Scientist: What is the target, and where on it does the binder sit?

Colleague: It is a Rad50/SbcC-type AAA domain-containing protein from Bacillota, and the sequence may be just one domain of it. Proteins of this family are ATPases involved in DNA repair. The site combines a helix carrying M40, Q44, L47 and L48, a second helical stretch carrying R171, R174 and Y178, nearby loop residues D50 and F55, and a segment from A183 to Y191. So it offers greasy, aromatic and positively charged surface.

Scientist: Here are the sequences we start from.
Target: MKRMTRLLLIHWHYFVHEVIELNKVNFLTGKNASGKSTVMDALQLLLLADTSGSFFNKAASGRGNRTLSGYLRGELGDDEDFGFKYLRNGRFTSYIALEFFDEEKGKYFTAGCCFDTYSENDLQKLFFRFDGAMPSNEFVINRKPMDIAILRAYIKEHYSIGSSYTTDVNRDFRQDLYGKLGAYVIASVSY
Starting binder, a 64-residue minibinder: MIKTNVIYDDGKLYVLLINLETGEVLFGVFKGEEDDIEEVREIASEHPDSVEEALKALDERFPR

Predicted complex (target, then binder):
Amino acid sequence: MKRMTRLLLIHWHYFVHEVIELNKVNFLTGKNASGKSTVMDALQLLLLADTSGSFFNKAASGRGNRTLSGYLRGELGDDEDFGFKYLRNGRFTSYIALEFFDEEKGKYFTAGCCFDTYSENDLQKLFFRFDGAMPSNEFVINRKPMDIAILRAYIKEHYSIGSSYTTDVNRDFRQDLYGKLGAYVIASVSY
Amino acid sequence: MIKTNVIYDDGKLYVLLINLETGEVLFGVFKGEEDDIEEVREIASEHPDSVEEALKALDERFPR
Repeated sequence: MKRMTRLLLIHWHYFVHEVIELNKVNFLTGKNASGKSTVMDALQLLLLADTSGSFFNKAASGRGNRTLSGYLRGELGDDEDFGFKYLRNGRFTSYIALEFFDEEKGKYFTAGCCFDTYSENDLQKLFFRFDGAMPSNEFVINRKPMDIAILRAYIKEHYSIGSSYTTDVNRDFRQDLYGKLGAYVIASVSY
Repeated sequence: MIKTNVIYDDGKLYVLLINLETGEVLFGVFKGEEDDIEEVREIASEHPDSVEEALKALDERFPR
């Protein structure tokens, strides 16, 4: 059995940098209960390898359907704008990362997606998995999230070919993650 | 109340079960066809209080 232990969100909607412990049940150490759908949408994106937004929650505070770009840039409502539409403009890097514990092997592995947003409608992504716990630096070097290029180099330096995987193709990541997870994964996310 | 998200790809059903009240999440992959997606949702809905029981019911219905 594999268990989700920690979720990292960097630059995802209102989350600037948050680690949510997904231990057996008890507590979220997150910002507030209104973030439930935002956290669930990150989990759905990663676990299903679906960046289309088809599973995103429609009942969020924004209007209409949530989009990936809206989550990455931090879309704001019209009535509460600071004179612009998004919390994040220009170039930035975002992360969704899940740490897993394999209870049968007694070992951690981490899977996630790194997004580089360059400008309006200019976005790249990299899915990744490596056979280790979430890094102690939480993907941040020199006070900035590692962008895709730095992340690739980091993984190659710290993990052998057989102990990691990266791809920008959603289907390939889903297949790799399934091969690692097997049939069942259990976690609890409480608000 | 369980939210059920299913993707079909190449003879496999990728199923994510979320208990919206407890936040418990289970993920399962089964052999199946695209036409089985609605049956997956129906089976999961018969177990609205337990993602584990829903997943067991799916495991009994669909081979891996």
How much weight can the outcomes carry?

Colleague: Every structure here is a model, and "better" or "worse" comes from a computed interface score, not from a binding experiment. The starting binder is the first reference, and each candidate is compared with the reference of the moment.

Scientist: The first candidate has two mutations: D to M at position 10, in a loop, and R to Y at position 64, near the end of the chain. How does it do?

Colleague: It is predicted to bind about as well, so the reference stays. Binder D10 forms a salt bridge with target R171; M10 only touches that arginine. R64 rests against target A183 and Y184, while Y64 shifts to Y178, with a hydrogen bond, and A183. Binder D9 also pairs with R171, which may cover for the lost charge.

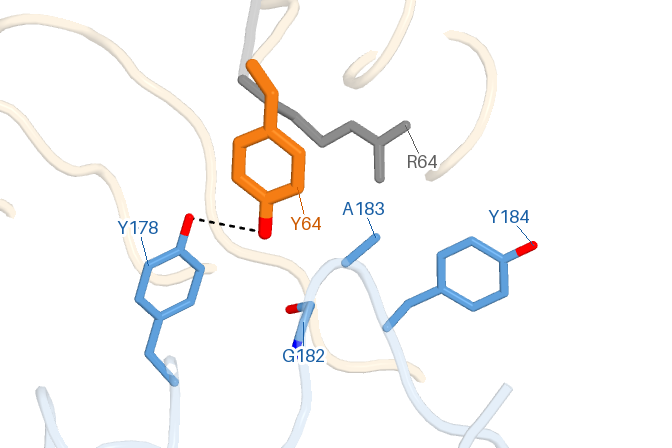
R to Y at position 64, with the old side chain in gray, the new one in orange, and target residues Y178, G182, A183 and Y184 in blue. These views use one predicted model apiece and draw its polar contacts as dashes; the text counts only contacts that most of the models share.

Scientist: What about K to V at position 12, on strand 2?

Colleague: Predicted affinity is essentially unchanged, and the mutation is not carried forward. K12 lies against target Y178, and V12 has no steady contact with the target. The lysine's contact probably contributes little to the prediction.

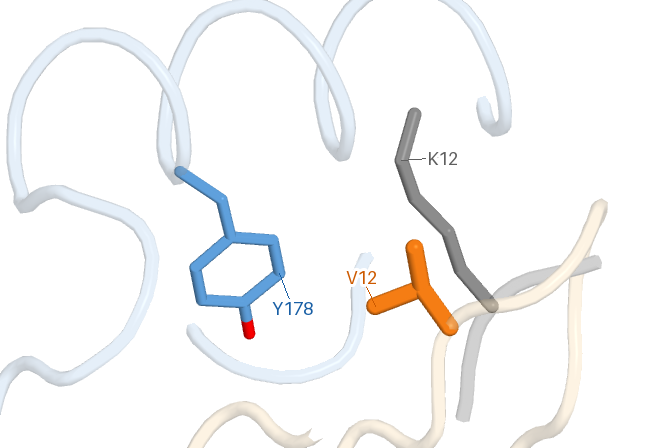
K to V at position 12, with target residue Y178.

Scientist: Next, E to F at position 21, in a loop, together with E to I at position 52, on helix 2.

Colleague: No real difference is predicted, and the reference stands. E21 only grazes target K36, and so does F21. Position 52 has no steady contact before or after. With so little interface involved, a flat result is plausible.

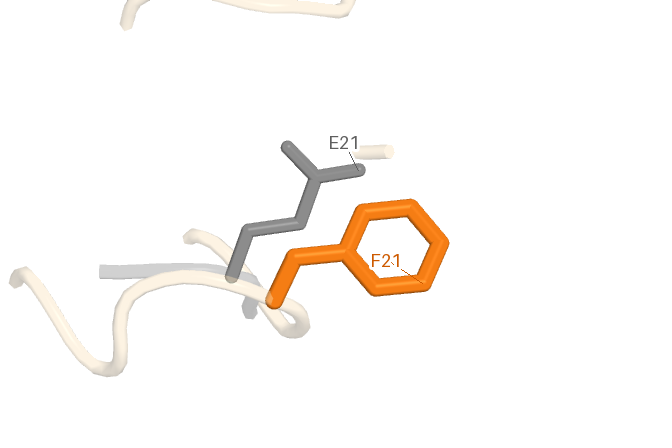
E to F at position 21, where no target residue is close enough to be drawn.

Scientist: Now D to Y at position 9, on strand 1, with R to Y at position 64 again.

Colleague: This candidate is predicted to bind worse, and the reference is kept. D9 forms salt bridges with target R171 and R174. Neither new tyrosine is placed confidently, so their contacts can't be read. R64Y was tolerated alongside D10M, so losing the negative charge at position 9 is the likelier problem, though no candidate tests it alone.

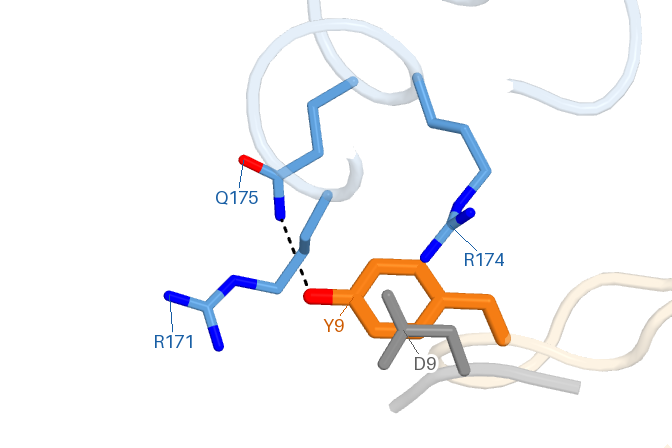
D to Y at position 9, with target residues R171, R174 and Q175.

Scientist: And G to Y at position 28, on strand 3?

Colleague: It comes out level with the reference, which remains. G28 hardly meets target A183; Y28 lies against both A183 and Y184. Meanwhile binder D59 loses its hydrogen bond and its contact with Y184. The new aromatic contact may simply be offset by that loss.

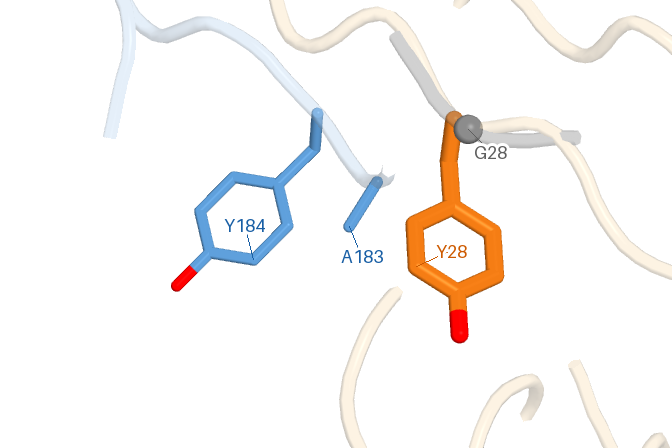
G to Y at position 28, with target residues A183 and Y184.

Scientist: Then I to L at position 18, on strand 2.

Colleague: Predicted affinity is about the same, and I18 stays. Either side chain sits against target M40 and Q44. Around it, binder V25 gains contact with M40, while K3 loses its hydrogen bond to Q44. The two residues are alike in size and greasiness, which fits the small effect.

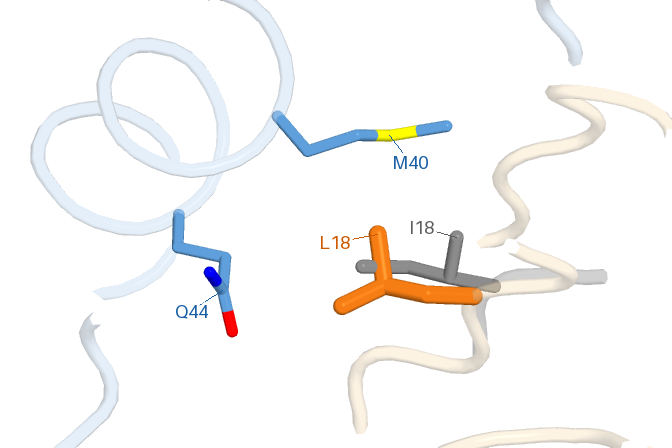
I to L at position 18, with target residues M40 and Q44.

Scientist: Consider N to D at position 5, on strand 1, plus V to A at position 29, on strand 3.

Colleague: That pair is predicted to bind better and becomes the new reference. N5 has a hydrogen bond to target Q44 and touches F55; D5 gives up the bond, keeps F55 and adds L48. A29 makes a lighter contact with Y178 than V29 did, and binder I7 now reaches R174. The contacts don't clearly explain the gain, and the two mutations can't be separated.

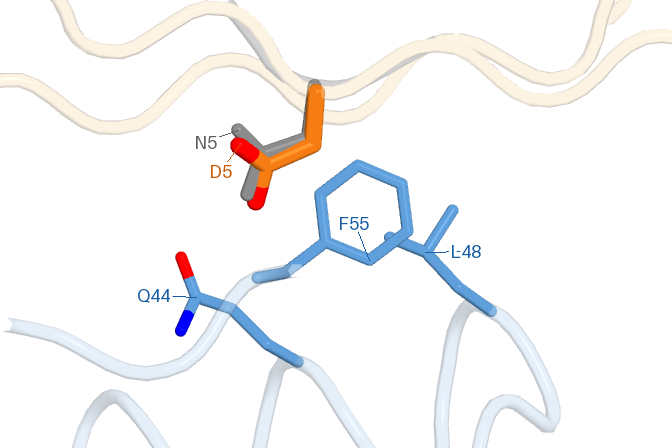
N to D at position 5, with target residues Q44, L48 and F55.

Scientist: On that new reference, what do I to S at position 7, on strand 1, and L to A at position 20, in a loop, do together?

Colleague: Predicted affinity is far lower, so both are dropped. I7 sits among target L48, D50, F55 and R174, and L20 touches M40 while its backbone hydrogen-bonds to K36. Neither replacement is placed with confidence. Removing greasy bulk from both places probably hurts, but the candidate doesn't say which loss matters more.

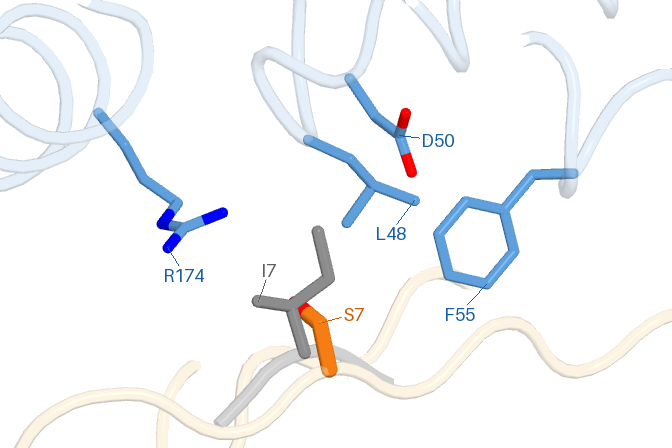
I to S at position 7, with target residues L48, D50, F55 and R174.

Scientist: A milder change at the same spot: I to V at position 7, with F to A at position 27, on strand 3.

Colleague: This one is predicted to bind better, and both mutations join the reference. V7 keeps target L48, F55 and R174, losing only D50. A27 still touches Y178 and keeps its backbone pairing with V185, but gives up the side-chain contacts with L181 and V185. Perhaps the smaller side chains fit this surface more easily; the credit stays shared.

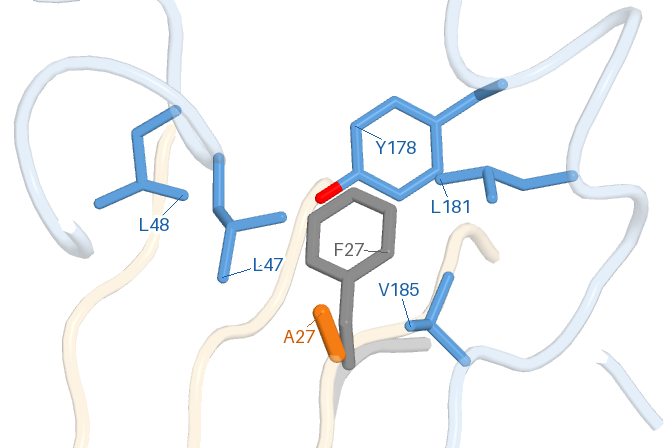
F to A at position 27, with target residues L47, L48, Y178, L181 and V185.

Scientist: L to M at position 26, also on strand 3?

Colleague: Predicted affinity is higher again, and M26 enters the reference. Here the mutation stands alone, so the gain belongs to it. Yet its contacts look weaker: L26 lies against target I186 and A187, and M26 only skims them. Neighboring binder V25 picks up V189, but that is thin evidence for a cause.

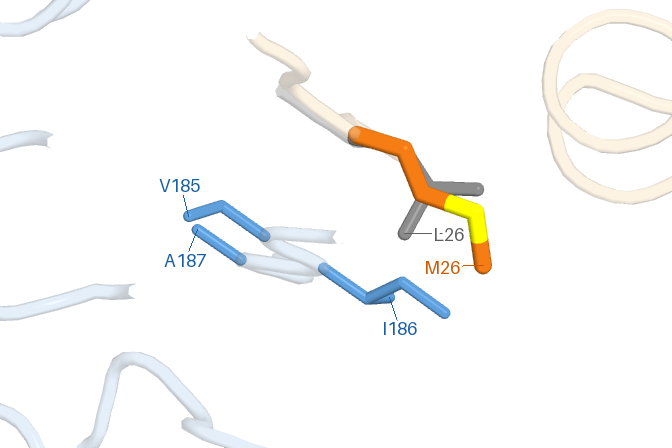
L to M at position 26, with target residues V185, I186 and A187.

Scientist: Now K to E at position 3, on strand 1, with R to S at position 64.

Colleague: It is predicted to bind worse, and neither is kept. K3 hydrogen-bonds to target Q44 and to the backbone of F55; E3 keeps only the Q44 bond. S64 merely brushes A183, where R64 had contact with Y184. Binder D5 also loses L48. The missing bond to F55 may be part of the cost, but the two mutations are tangled here.

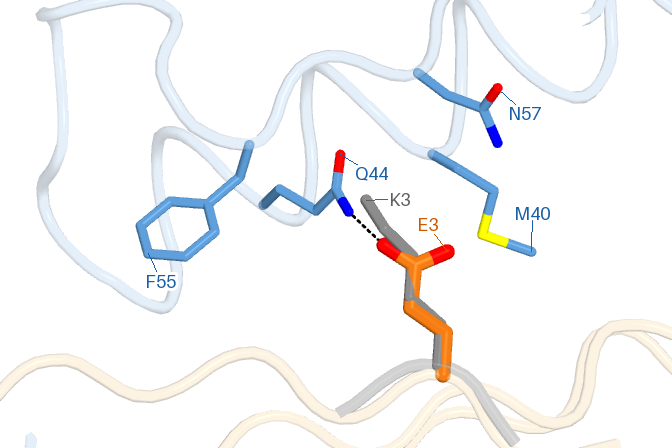
K to E at position 3, with target residues M40, Q44, F55 and N57.

Scientist: How about V to L at position 6, on strand 1, combined with L to I at position 16, on strand 2?

Colleague: Predicted affinity is lower, and the reference holds. I16 touches the same target residues as L16: Q44, L47 and L48. L6, like V6, meets the target only lightly. D5 loses its contact with L48. Branched isoleucine may fill the space less well than leucine, but the contact lists don't settle it.

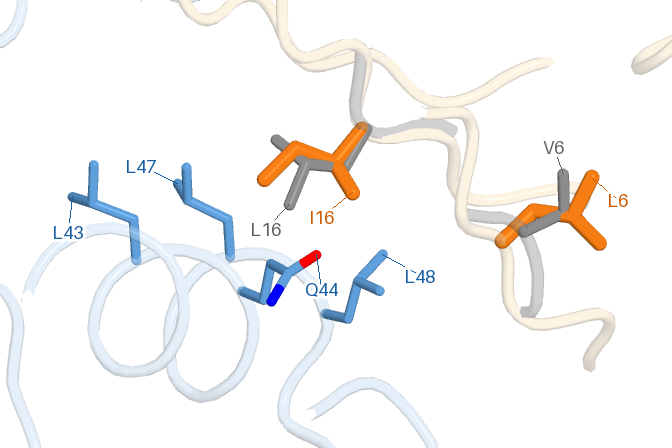
L to I at position 16 and V to L at position 6, with target residues L43, Q44, L47 and L48.

Scientist: Next is D to Y at position 5, with D to E at position 59, on helix 2.

Colleague: The pair is predicted to bind worse, so D5 and D59 remain. Y5 keeps target L48 and F55 and adds Q44. But binder K3 loses its hydrogen bonds to Q44 and the F55 backbone, finding N57 instead, and V7 loses R174. E59 gives up a faint contact with Y184. A bulky tyrosine probably disturbs its neighbors more than its own contacts repay.

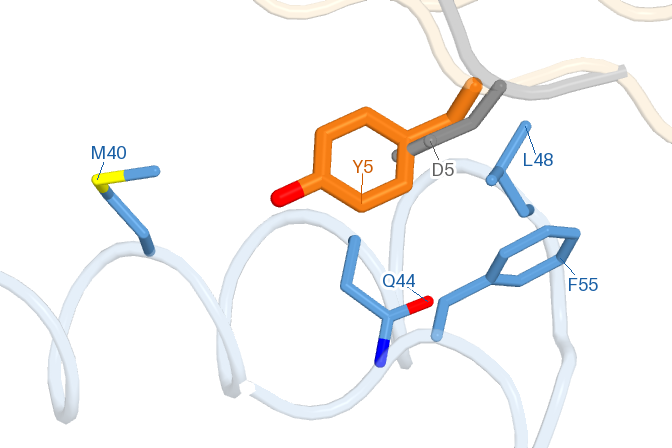
D to Y at position 5, with target residues M40, Q44, L48 and F55.

Scientist: And L to Q at position 16, by itself?

Colleague: It is predicted to bind far worse, and L16 stays. Q16 still touches target Q44, L47 and L48, so the contact list alone would miss the problem. The likely reason is polarity: glutamine is a poor partner for two leucines.

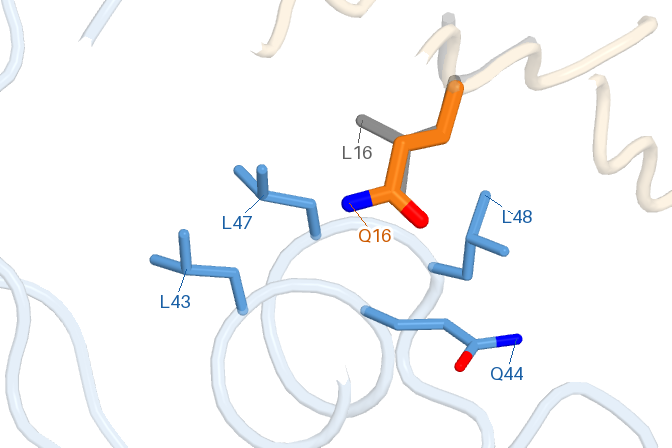
L to Q at position 16, with target residues L43, Q44, L47 and L48.

Scientist: Try V to L at position 7 along with R to S at position 64.

Colleague: Predicted affinity barely moves, and the reference is unchanged. L7 keeps target F55 and R174 but loses L48, while S64 still touches Y184. Both residues at position 7 are greasy, which fits the flat result. Since R64S is tolerated here, K3E looks the likelier culprit in the earlier pairing.

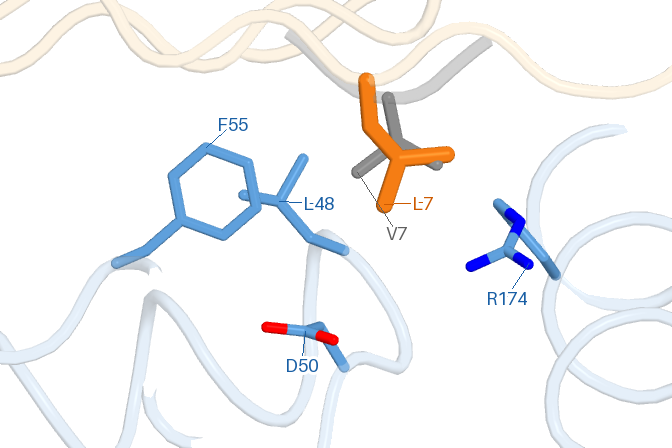
V to L at position 7, with target residues L48, D50, F55 and R174.

Scientist: What of L to W at position 16 and M to V at position 26?

Colleague: Predicted affinity is far lower, and both are rejected. W16 keeps target Q44, L47 and L48 and adds L43. V26 skims I186 and A187, just as M26 does. Around them, K3 loses its hydrogen bond to Q44, D5 loses L48 and I18 loses Q44. Tryptophan's size may push neighbors out of place, though M26V could contribute.

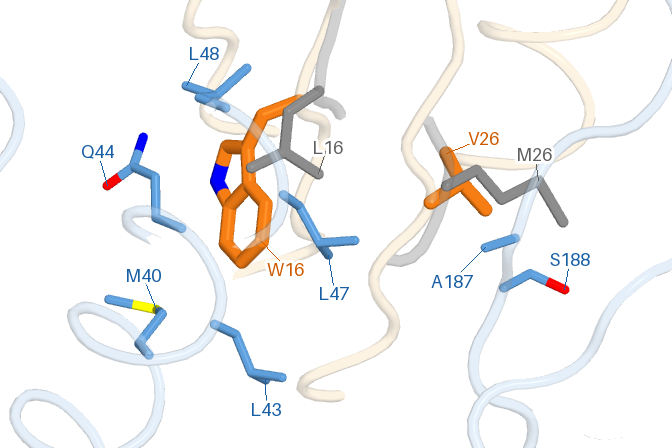
L to W at position 16 and M to V at position 26, with target residues M40, L43, Q44, L47, L48, A187 and S188.

Scientist: So which design is the overall best?

Colleague: The reference set by L26M. It carries N5D, I7V, L26M, F27A and V29A, and is predicted to bind far better than the starting binder.
Final binder: MIKTDVVYDDGKLYVLLINLETGEVMAGAFKGEEDDIEEVREIASEHPDSVEEALKALDERFPR

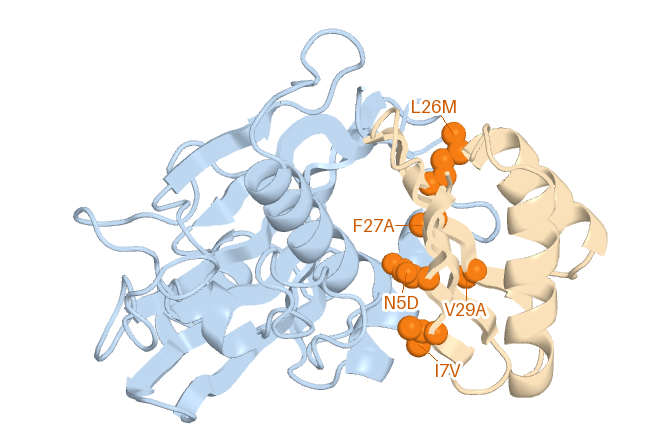
The whole final complex, with the target in pale blue, the binder in pale orange, and the side chains that differ from the start as orange spheres.

Scientist: What does this target want from a binder?

Colleague: The predictions favor a greasy core with charge at its edge. Position 16, facing target L47 and L48, wants leucine: glutamine alone is costly, and isoleucine and tryptophan fail in pairs. Position 7, by L48, F55 and R174, suits valine, isoleucine or leucine; serine appears only in a failed pair. Position 18, against M40 and Q44, accepts isoleucine or leucine.

For charge, keep aspartate at position 9 facing R171 and R174, and lysine at position 3 near Q44 and F55. Their replacements were tested only in pairs, so that advice is less certain. Aspartate at position 5 is favored, but it arrived with V29A, and tyrosine there failed alongside D59E.

On strand 3, alanine at 27 and 29 looks favorable near Y178, though each came with another mutation. Methionine at 26 beats leucine on its own, for reasons the contacts don't show. Positions 12, 21, 28 and 64 look forgiving. Above all, avoid polar or oversized side chains at position 16, and don't judge a mutation by its contacts alone.